User: The target is a YbjQ family protein from Desulfovibrionaceae: MFFLLGGNSEKKARKAEKKQRRKSGELTERAREIFMAGRFPVVTTHEVEGRRIAKVLGLVCCRGFDSEETFFGMACRAMNKGAQAIVGYNENVAFHPDGSKYFSCYGTAVMFEYDPNERDALPLMLQHRFRSMQDDGQGDEDVF
The starting minibinder is: SENDKVIVEFIKDGEGEKVEMPFKDYEEELREKLEEVKDEGIEEVIVDFILEDINFEELRKIADKTFDILKDYKNIQNVGIDFYV

Here is the predicted structure of the unmutated complex.
């Protein structure tokens, strides 16, 4: 468990780990930018008006001390699964035993049916890149 | 499902350790592992559920239970839960 890239202890393994840590913070900020641009709907209802759901990817949840970090953590997790929206959004404020509060967010990650007239949806290339930033060891992982 | 599993990742300083457990035992095993690491400065916990043929109302209950388990560990600043069905 002490090795980050088990099979590869070459000089590049340390770079992959550092890259992953930076990308974790960058992914949350990327999710914020996408949401603030209106490209990733989050709705409390079961559907997004004008769009048909092709696939339900699953429930995503996040808890944290800060409401914005918690919300965008949930959104980030949905985007990492390839989601184009969250439906059934719900949030809660609760308390640890010592009385300090925390926030939790729930949502159902979905993908829409392809619509050639829809120009504001998150492109599949961005979703793939987003997922690649989160994790990776693919392709050029040999660096390293 | 008896093949259902849970993968829990404990993250400190950007480094993660993953622990796999059967879903049927996850509540007990998660609590045990959290007690083992409670003083190690874990900042984030990610809980991935890999489940077959489960409906969404059950997913919500599982998420609520998992958050309930983790409420006793306030030093863990962030918790993420994913379902892969």
């Amino acid at each position: 468990m002490f090795f980050l890239l088990g099979g590869n202890s070459e000089k590049k393994a340390r770079k992959a780990e550092k890259k992953q840590r930076r990308k974790s913070g960058e992914l949350t900020e990327r999710a914020r930018e996408i949401f603030m641009a209106g490209r990733f709907p989050v709705v409390t209802t079961h559907e997004v008006e004008g769009r048909r759901i092709a696939k339900v990817l699953g429930l995503v949840c996040c808890r944290g001390f800060d409401s914005e970090e918690t919300f965008f953590g949930m959104a980030c997790r949905a985007m990492n699964k390839g989601a184009q929206a969250i439906v059934g959004y719900n949030e809660n404020v609760a308390f640890h035993p010592d009385g300090s509060k925390y926030f939790s967010c729930y949502g159902t990650a979905v993908m829409f049916e392809y619509d050639p007239n829809e120009r504001d949806a998150l492109p599949l290339m961005l979703q793939h890149r987003f997922r690649s930033m989160q994790d990776d060891g693919q392709g050029d992982e040999d660096v390293f | 499902s008896e093949n259902d599993k849970v993968i829990v990742e404990f993250i400190k300083d950007g480094e993660g350790e993953k622990v796999e457990m059967p879903f049927k035992d996850y509540e007990e095993e998660l609590r045990e592992k959290l007690e083992e690491v409670k003083d190690e400065g874990i900042e984030e916990v990610i809980v991935d559920f890999i489940l077959e043929d489960i409906n969404f109302e059950e997913l919500r209950k599982i998420a609520d239970k998992t958050f309930d388990i983790l409420k006793d560990y306030k030093n863990i600043q962030n918790v993420g839960i994913d379902f892969y069905v």
Where do they meet?

Reply: Binder strand 4 runs alongside a target strand, with V79, I81 and F83 making backbone hydrogen bonds to target R63, C61 and L59. Binder helix 2 lies across the target's sheet near Y106 and T108, and the following loop reaches target H96, D98 and F65. All structures, and all verdicts on binding, are computed rather than measured.

User: Binder L59, in helix 2, rests against the target's own L59. Is my colleague right that L59Q binds more poorly?

Reply: No, it is predicted to bind more strongly, and it becomes the working design. Glutamine keeps the packing and adds a hydrogen bond to the backbone of target L59, which may anchor the helix. The pose shifts, with binder V85 gaining a backbone pairing to target L57 and binder D64 losing its hydrogen bond to target Y106.

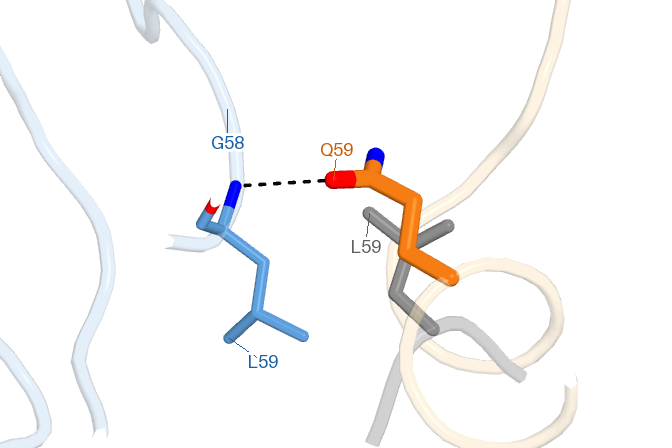
L59Q is shown beside target G58 and L59, with the old side chain gray, the new one orange and target residues blue. Only one of the repeated predictions is pictured each time, with dashes for its possible hydrogen bonds; the text follows the consensus of the predictions, so the two can differ.

User: Binder E17, in strand 2, touches target F2 and hydrogen-bonds to the backbone of F3 and L4. Binder N78, in strand 4, grazes target R63 and G64. Does E17I with N78L make a weaker or stronger partner?

Reply: Far weaker, the prediction suggests. No reliable pose emerges. Both edits remove hydrogen-bonding groups, which may matter, but their effects cannot be separated.

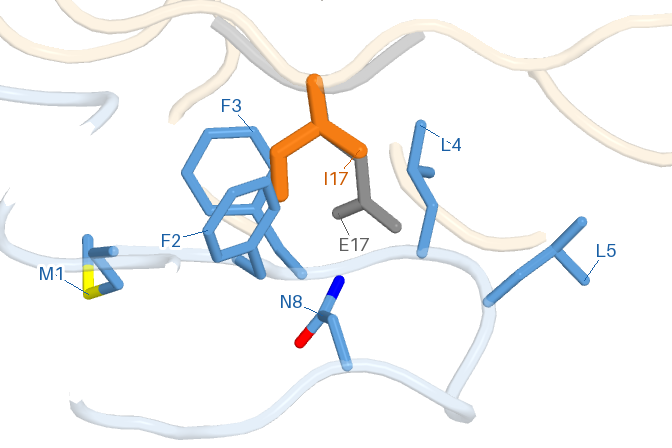
E17I is overlaid on the earlier pose, near target F2, F3 and L4.

User: Binder Q59 touches target L59 and bonds to its backbone. Should I expect Q59I to leave binding intact, or change it?

Reply: Expect a large change for the worse. The binder cannot be placed with confidence. Isoleucine's side chain cannot supply that hydrogen bond, and its branching near the backbone may suit the helix poorly.

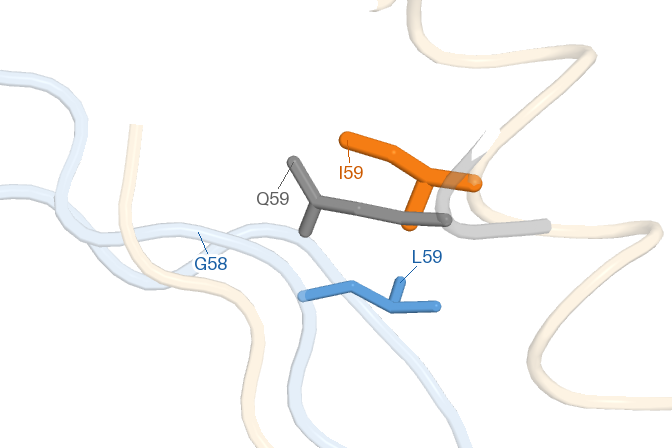
Q59I is shown with target G58 and L59.

User: Is Q59A, which shortens that same glutamine beside target L59, neutral for binding?

Reply: No, it is predicted to be very detrimental. Alanine still touches target L59, but the hydrogen bond disappears, as does the pairing of binder V85 with target L57. New polar contacts elsewhere do not compensate. Glutamine's combination of reach and a polar tip seems to matter.

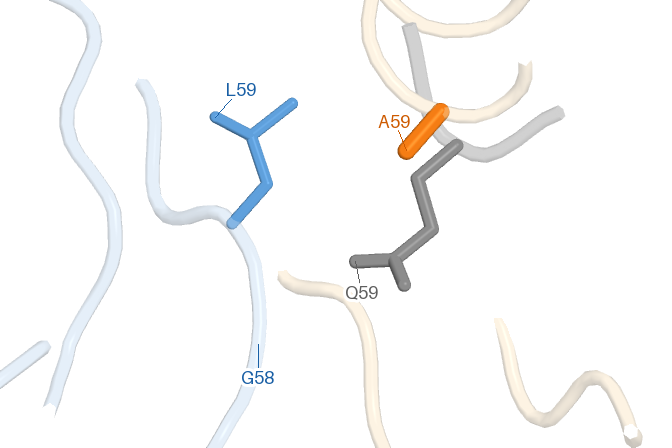
Q59A is shown next to target G58 and L59.

User: Binder F83, in strand 4, lies against target G58 and L59, and its backbone bonds to L59 and K81. My colleague thinks F83W weakens binding. Do you agree?

Reply: Yes, predicted binding falls sharply. There is no dependable pose to inspect, but tryptophan may be too bulky so close to the paired strands.

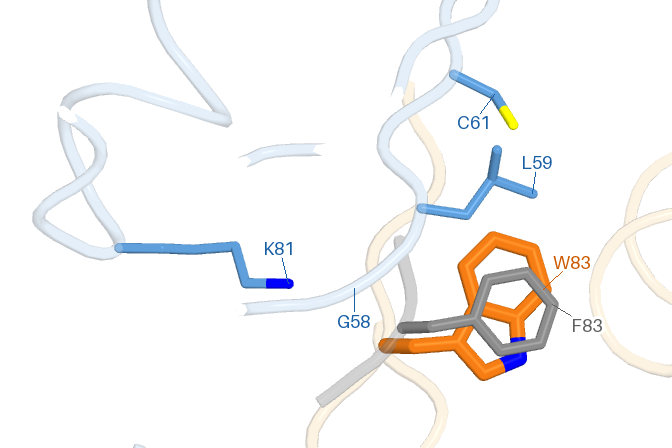
F83W is shown among target G58, L59, C61 and K81.

User: In binder strand 4, G80 lightly contacts target C61, C62 and R77, while D82 forms a salt bridge with R77. Is the variant with G80Y and D82S a weaker or stronger partner?

Reply: Much weaker in the prediction, with no convincing placement. Tyrosine could crowd the strand pairing, and serine gives up the charge facing target R77. Either or both could be responsible.

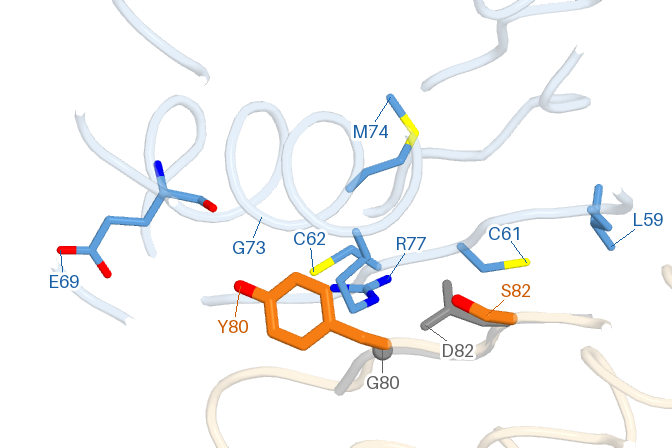
G80Y and D82S are overlaid on the earlier pose, near target C61, C62 and R77.

User: Would D82Q alone, at that salt bridge to target R77, leave binding intact?

Reply: It is predicted to change it greatly, for the worse. Glutamine touches target V60 and R77, but the salt bridge is gone and the pose shifts. Aspartate may suit this arrangement through both its charge and its short length.

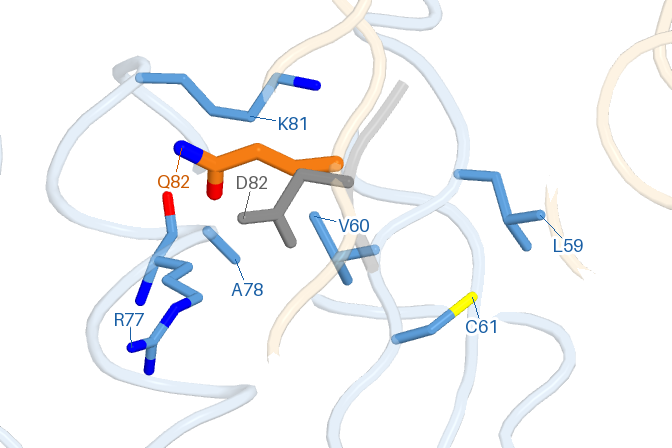
D82Q is shown with nearby target residues, including V60, R77 and K81.

User: Binder I42, in a loop, has no consistent target contact, while F83 sits against target G58 and L59. Is I42L with F83Y neutral?

Reply: No, the pair is computed to be highly detrimental, and no trustworthy pose results. The added hydroxyl at the interface is a plausible cause, though this variant alone cannot clear I42L.

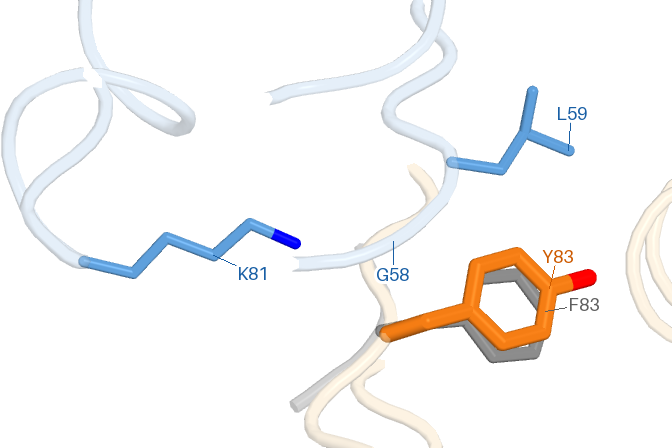
F83Y is shown beside target G58, L59 and K81.

User: In binder helix 2, Q59 bonds to the backbone of target L59, and R60 touches target L59 and hydrogen-bonds to Y106. Is my colleague right to expect poorer binding from Q59A with R60E?

Reply: Yes, far poorer by prediction, with the binder's position left uncertain. Q59A is already very damaging alone, so this says little about reversing the charge at binder position 60.

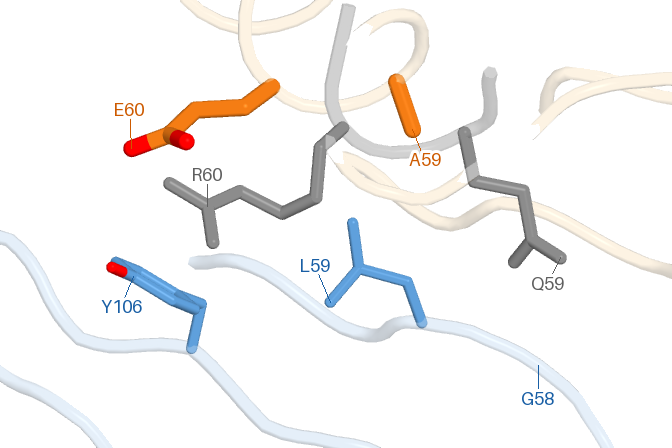
Q59A and R60E are shown with target G58, L59 and Y106.

User: Binder K12, in strand 1, just brushes target M1. Does K12W make a weaker or stronger partner?

Reply: Apparently neither, as modelled, so the working design keeps K12. Tryptophan finds no lasting contact, although the pose shifts and binder E43 gains a salt bridge to target R21. Position 12 probably contributes little to the interface.

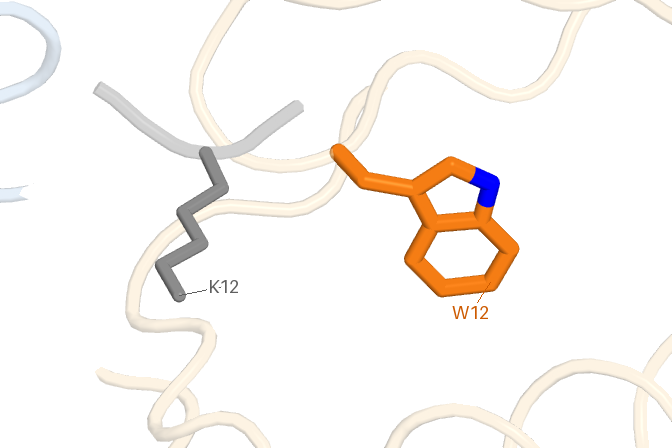
K12W is shown with the old binder laid onto the new pose and no target residue close enough to draw.

User: Binder A63, in helix 2, makes faint contact with target L59 and C61. Should I expect A63S to preserve binding or change it?

Reply: Expect a change for the worse. Serine makes the same faint contacts, and the backbone of binder G14 gains a hydrogen bond to target Q20, so the contacts do not explain the loss. Serine's lower preference for helices might contribute.

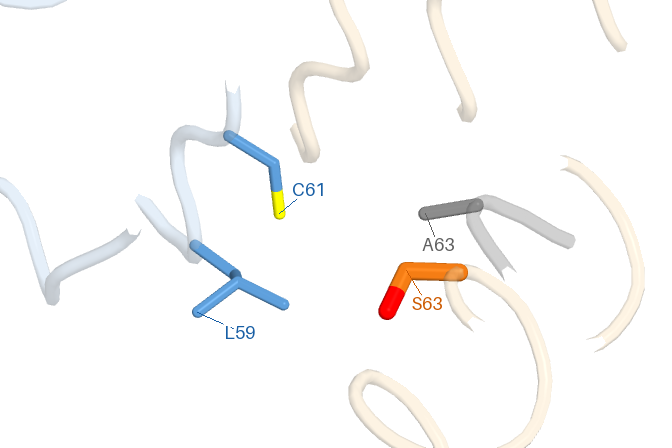
A63S is shown near target L59 and C61.

User: Binder I81, in strand 4, meets target C61 through both backbone pairing and packing. Is I81K neutral?

Reply: No, it is predicted to be severely detrimental, and it yields no reliable pose. Lysine could in principle make the same backbone bonds, so the likelier problem is a charge where hydrophobic packing is needed.

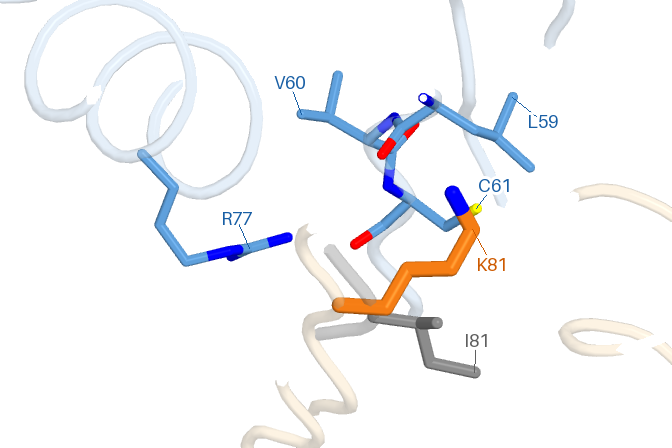
I81K is overlaid on the earlier pose, beside target L59, V60, C61 and R77.

User: Binder G14, in a loop, skims target Q20 and R21. My colleague suspects G14Y binds more poorly. What is your view?

Reply: Predicted binding is comparable, and the edit is not carried forward. Tyrosine lies against target R22 and K23, but contact with such flexible, charged side chains may be worth little.

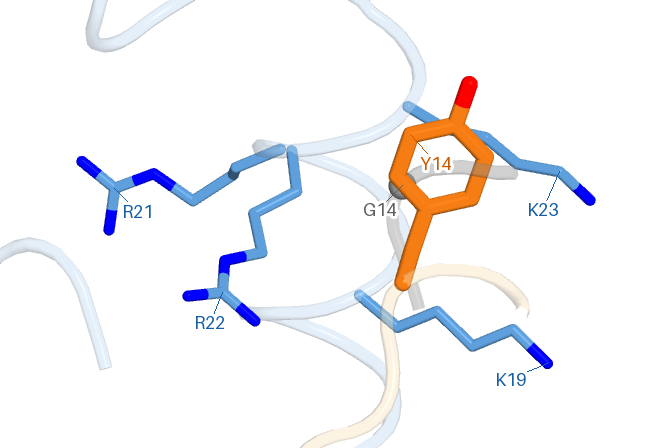
G14Y is shown with target K19, R21, R22 and K23.

User: Binder G16, in strand 2, has no stable contact, and D82 pairs with the charge of target R77. Is the variant with G16R and D82E weaker or stronger?

Reply: Far weaker, it appears from the prediction. Arginine only grazes target F3 and Q20, while glutamate keeps the salt bridge. Some contacts form elsewhere, but binder Y84 and V85 lose theirs with target K81 and L57. The longer acid may disturb the strand's end, though G16R could also be responsible.

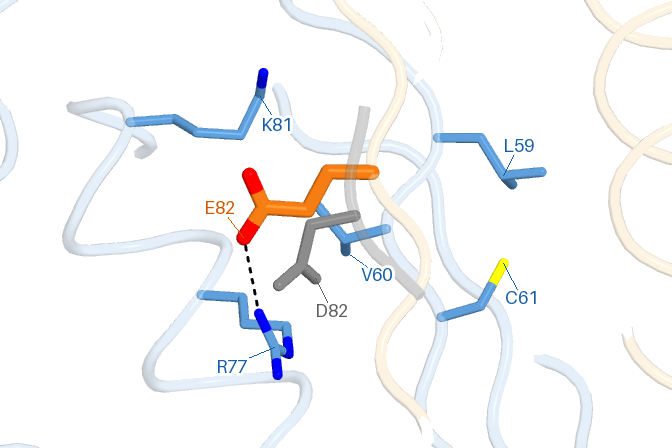
D82E is shown among target residues including V60, R77 and K81.

User: Binder Q77, in a loop, rests on target F65 and pairs with its backbone. Will Q77N leave binding intact?

Reply: It is expected to leave it intact, and the working design keeps Q77. Asparagine makes the same contacts, probably because a backbone bond depends little on side-chain length.

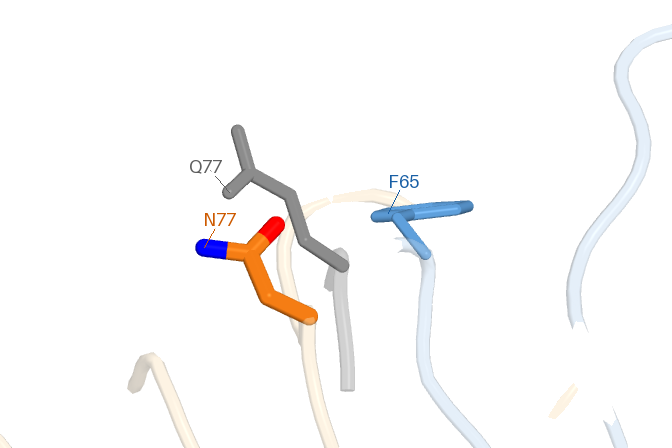
Q77N is shown beside target F65.

User: Is F83Y neutral by itself, given that binder F83 contacts target G58, L59 and K81?

Reply: No, it is predicted to be very detrimental even without I42L. Tyrosine still touches target L59 and keeps the bond to K81, but loses the G58 contact and the backbone pairing with L59. Binder V85 also loses its pairing with target L57. Together with F83W, this suggests little room for anything beyond phenylalanine.

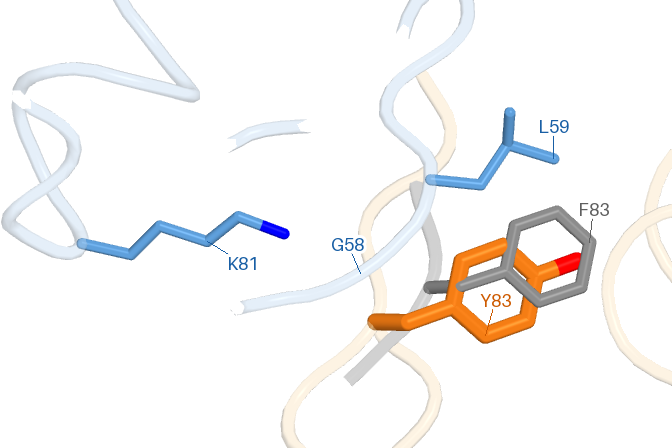
F83Y is shown with target G58, L59 and K81.

User: Binder F56, in helix 2, leans on target L59. Is it true, as my colleague thinks, that F56L binds more poorly?

Reply: No, it binds more strongly in the prediction, and F56L joins L59Q in the working design. Leucine contacts target T108 instead. A smaller hydrophobic side chain may let this part of the helix settle better against the sheet.

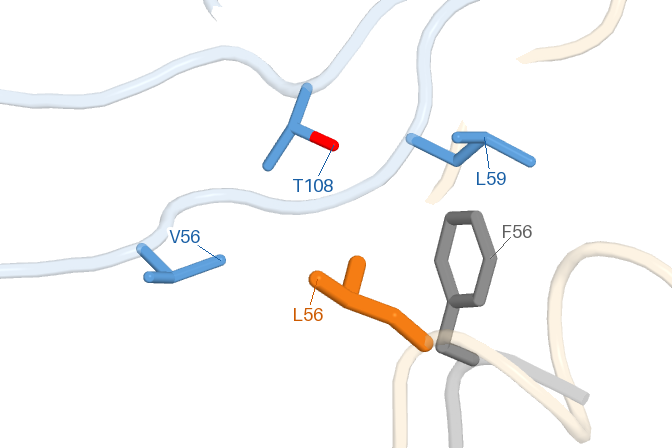
F56L is shown among target V56, L59 and T108.

User: In binder helix 2, R60 now touches target L59, while F67 covers target C61, C62, R63 and Y106, its backbone bonding to R63. Does R60M with F67K make a weaker or stronger partner?

Reply: Much weaker, as modelled. The binder adopts a different pose, with methionine against target A37, R39 and L122, and lysine touching target P116 and bonding to the backbone of D115 and E118. Losing the aromatic ring plausibly undermines the original site, but neither edit is isolated.

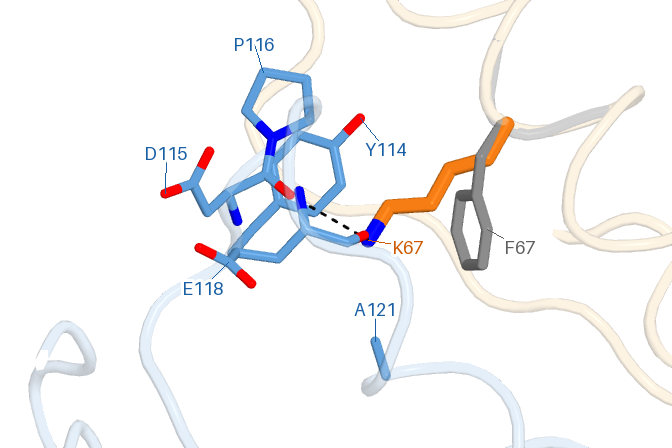
F67K is shown near target D115, P116 and E118, with the old binder laid onto the new pose.

User: Binder I46, in strand 3, lies against target R77, and binder Q77 now only brushes target R63, G64 and F65. Should I expect I46Q with Q77E to leave binding intact, or change it?

Reply: Expect a change for the better, and both edits enter the working design. Binder Q46 hydrogen-bonds to target R77, and binder E77 rests against target F65. In the shifted pose, target R77 forms a salt bridge with binder E44 in place of D82, and binder L56 reaches target V56. A polar neighbor may suit that arginine better, though neither edit can be credited alone.

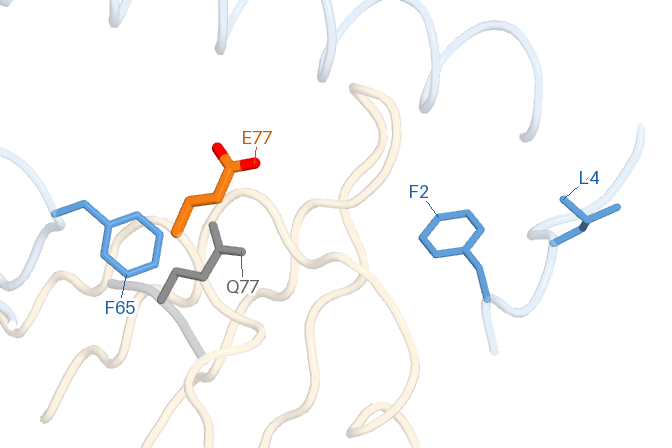
Q77E is shown with target F2, L4 and F65.

User: Which design ranks best overall?

Reply: The one carrying I46Q, F56L, L59Q and Q77E. It is predicted to bind far better than the start, with a confidently modelled interface.
Its sequence is: SENDKVIVEFIKDGEGEKVEMPFKDYEEELREKLEEVKDEGIEEVQVDFILEDINLEEQRKIADKTFDILKDYKNIENVGIDFYV

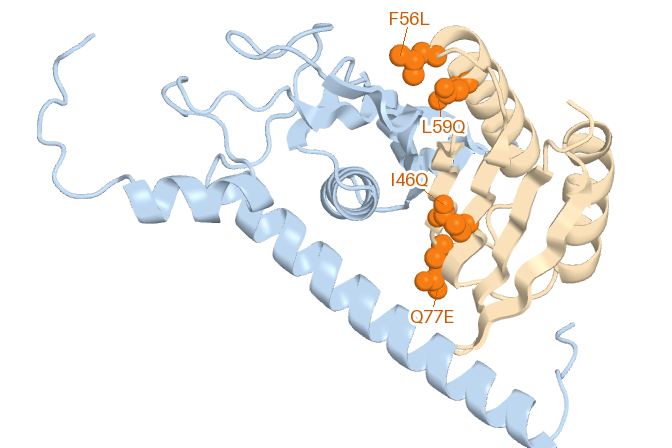
The whole final complex is shown with the target pale blue, the binder pale orange and the side chains that differ from the start as orange spheres.

User: What does this target want from a binder?

Reply: The predictions favor a strand that pairs with target L59, C61 and R63 through binder F83, I81 and V79, with a hydrophobic side chain at 81 and phenylalanine at 83. On the binder helix, they favor leucine at 56 against target V56 and T108, glutamine at 59 to reach the target backbone, and alanine over serine at 63. Binder F67 covers the sheet and K74 forms a salt bridge with target D98, though neither is tested alone.

Around target R77, the favored design offers polar and acidic partners, binder Q46 and E44. It also retains D82, since every variant replacing it fares far worse, even though its salt bridge is absent from the final pose. Binder positions 12, 14 and 77 appear more tolerant.

The predictions argue against alanine or isoleucine at binder position 59, lysine at 81 and larger aromatics at 83. Above all, they favor side chains that leave the backbone pairing between the strands undisturbed.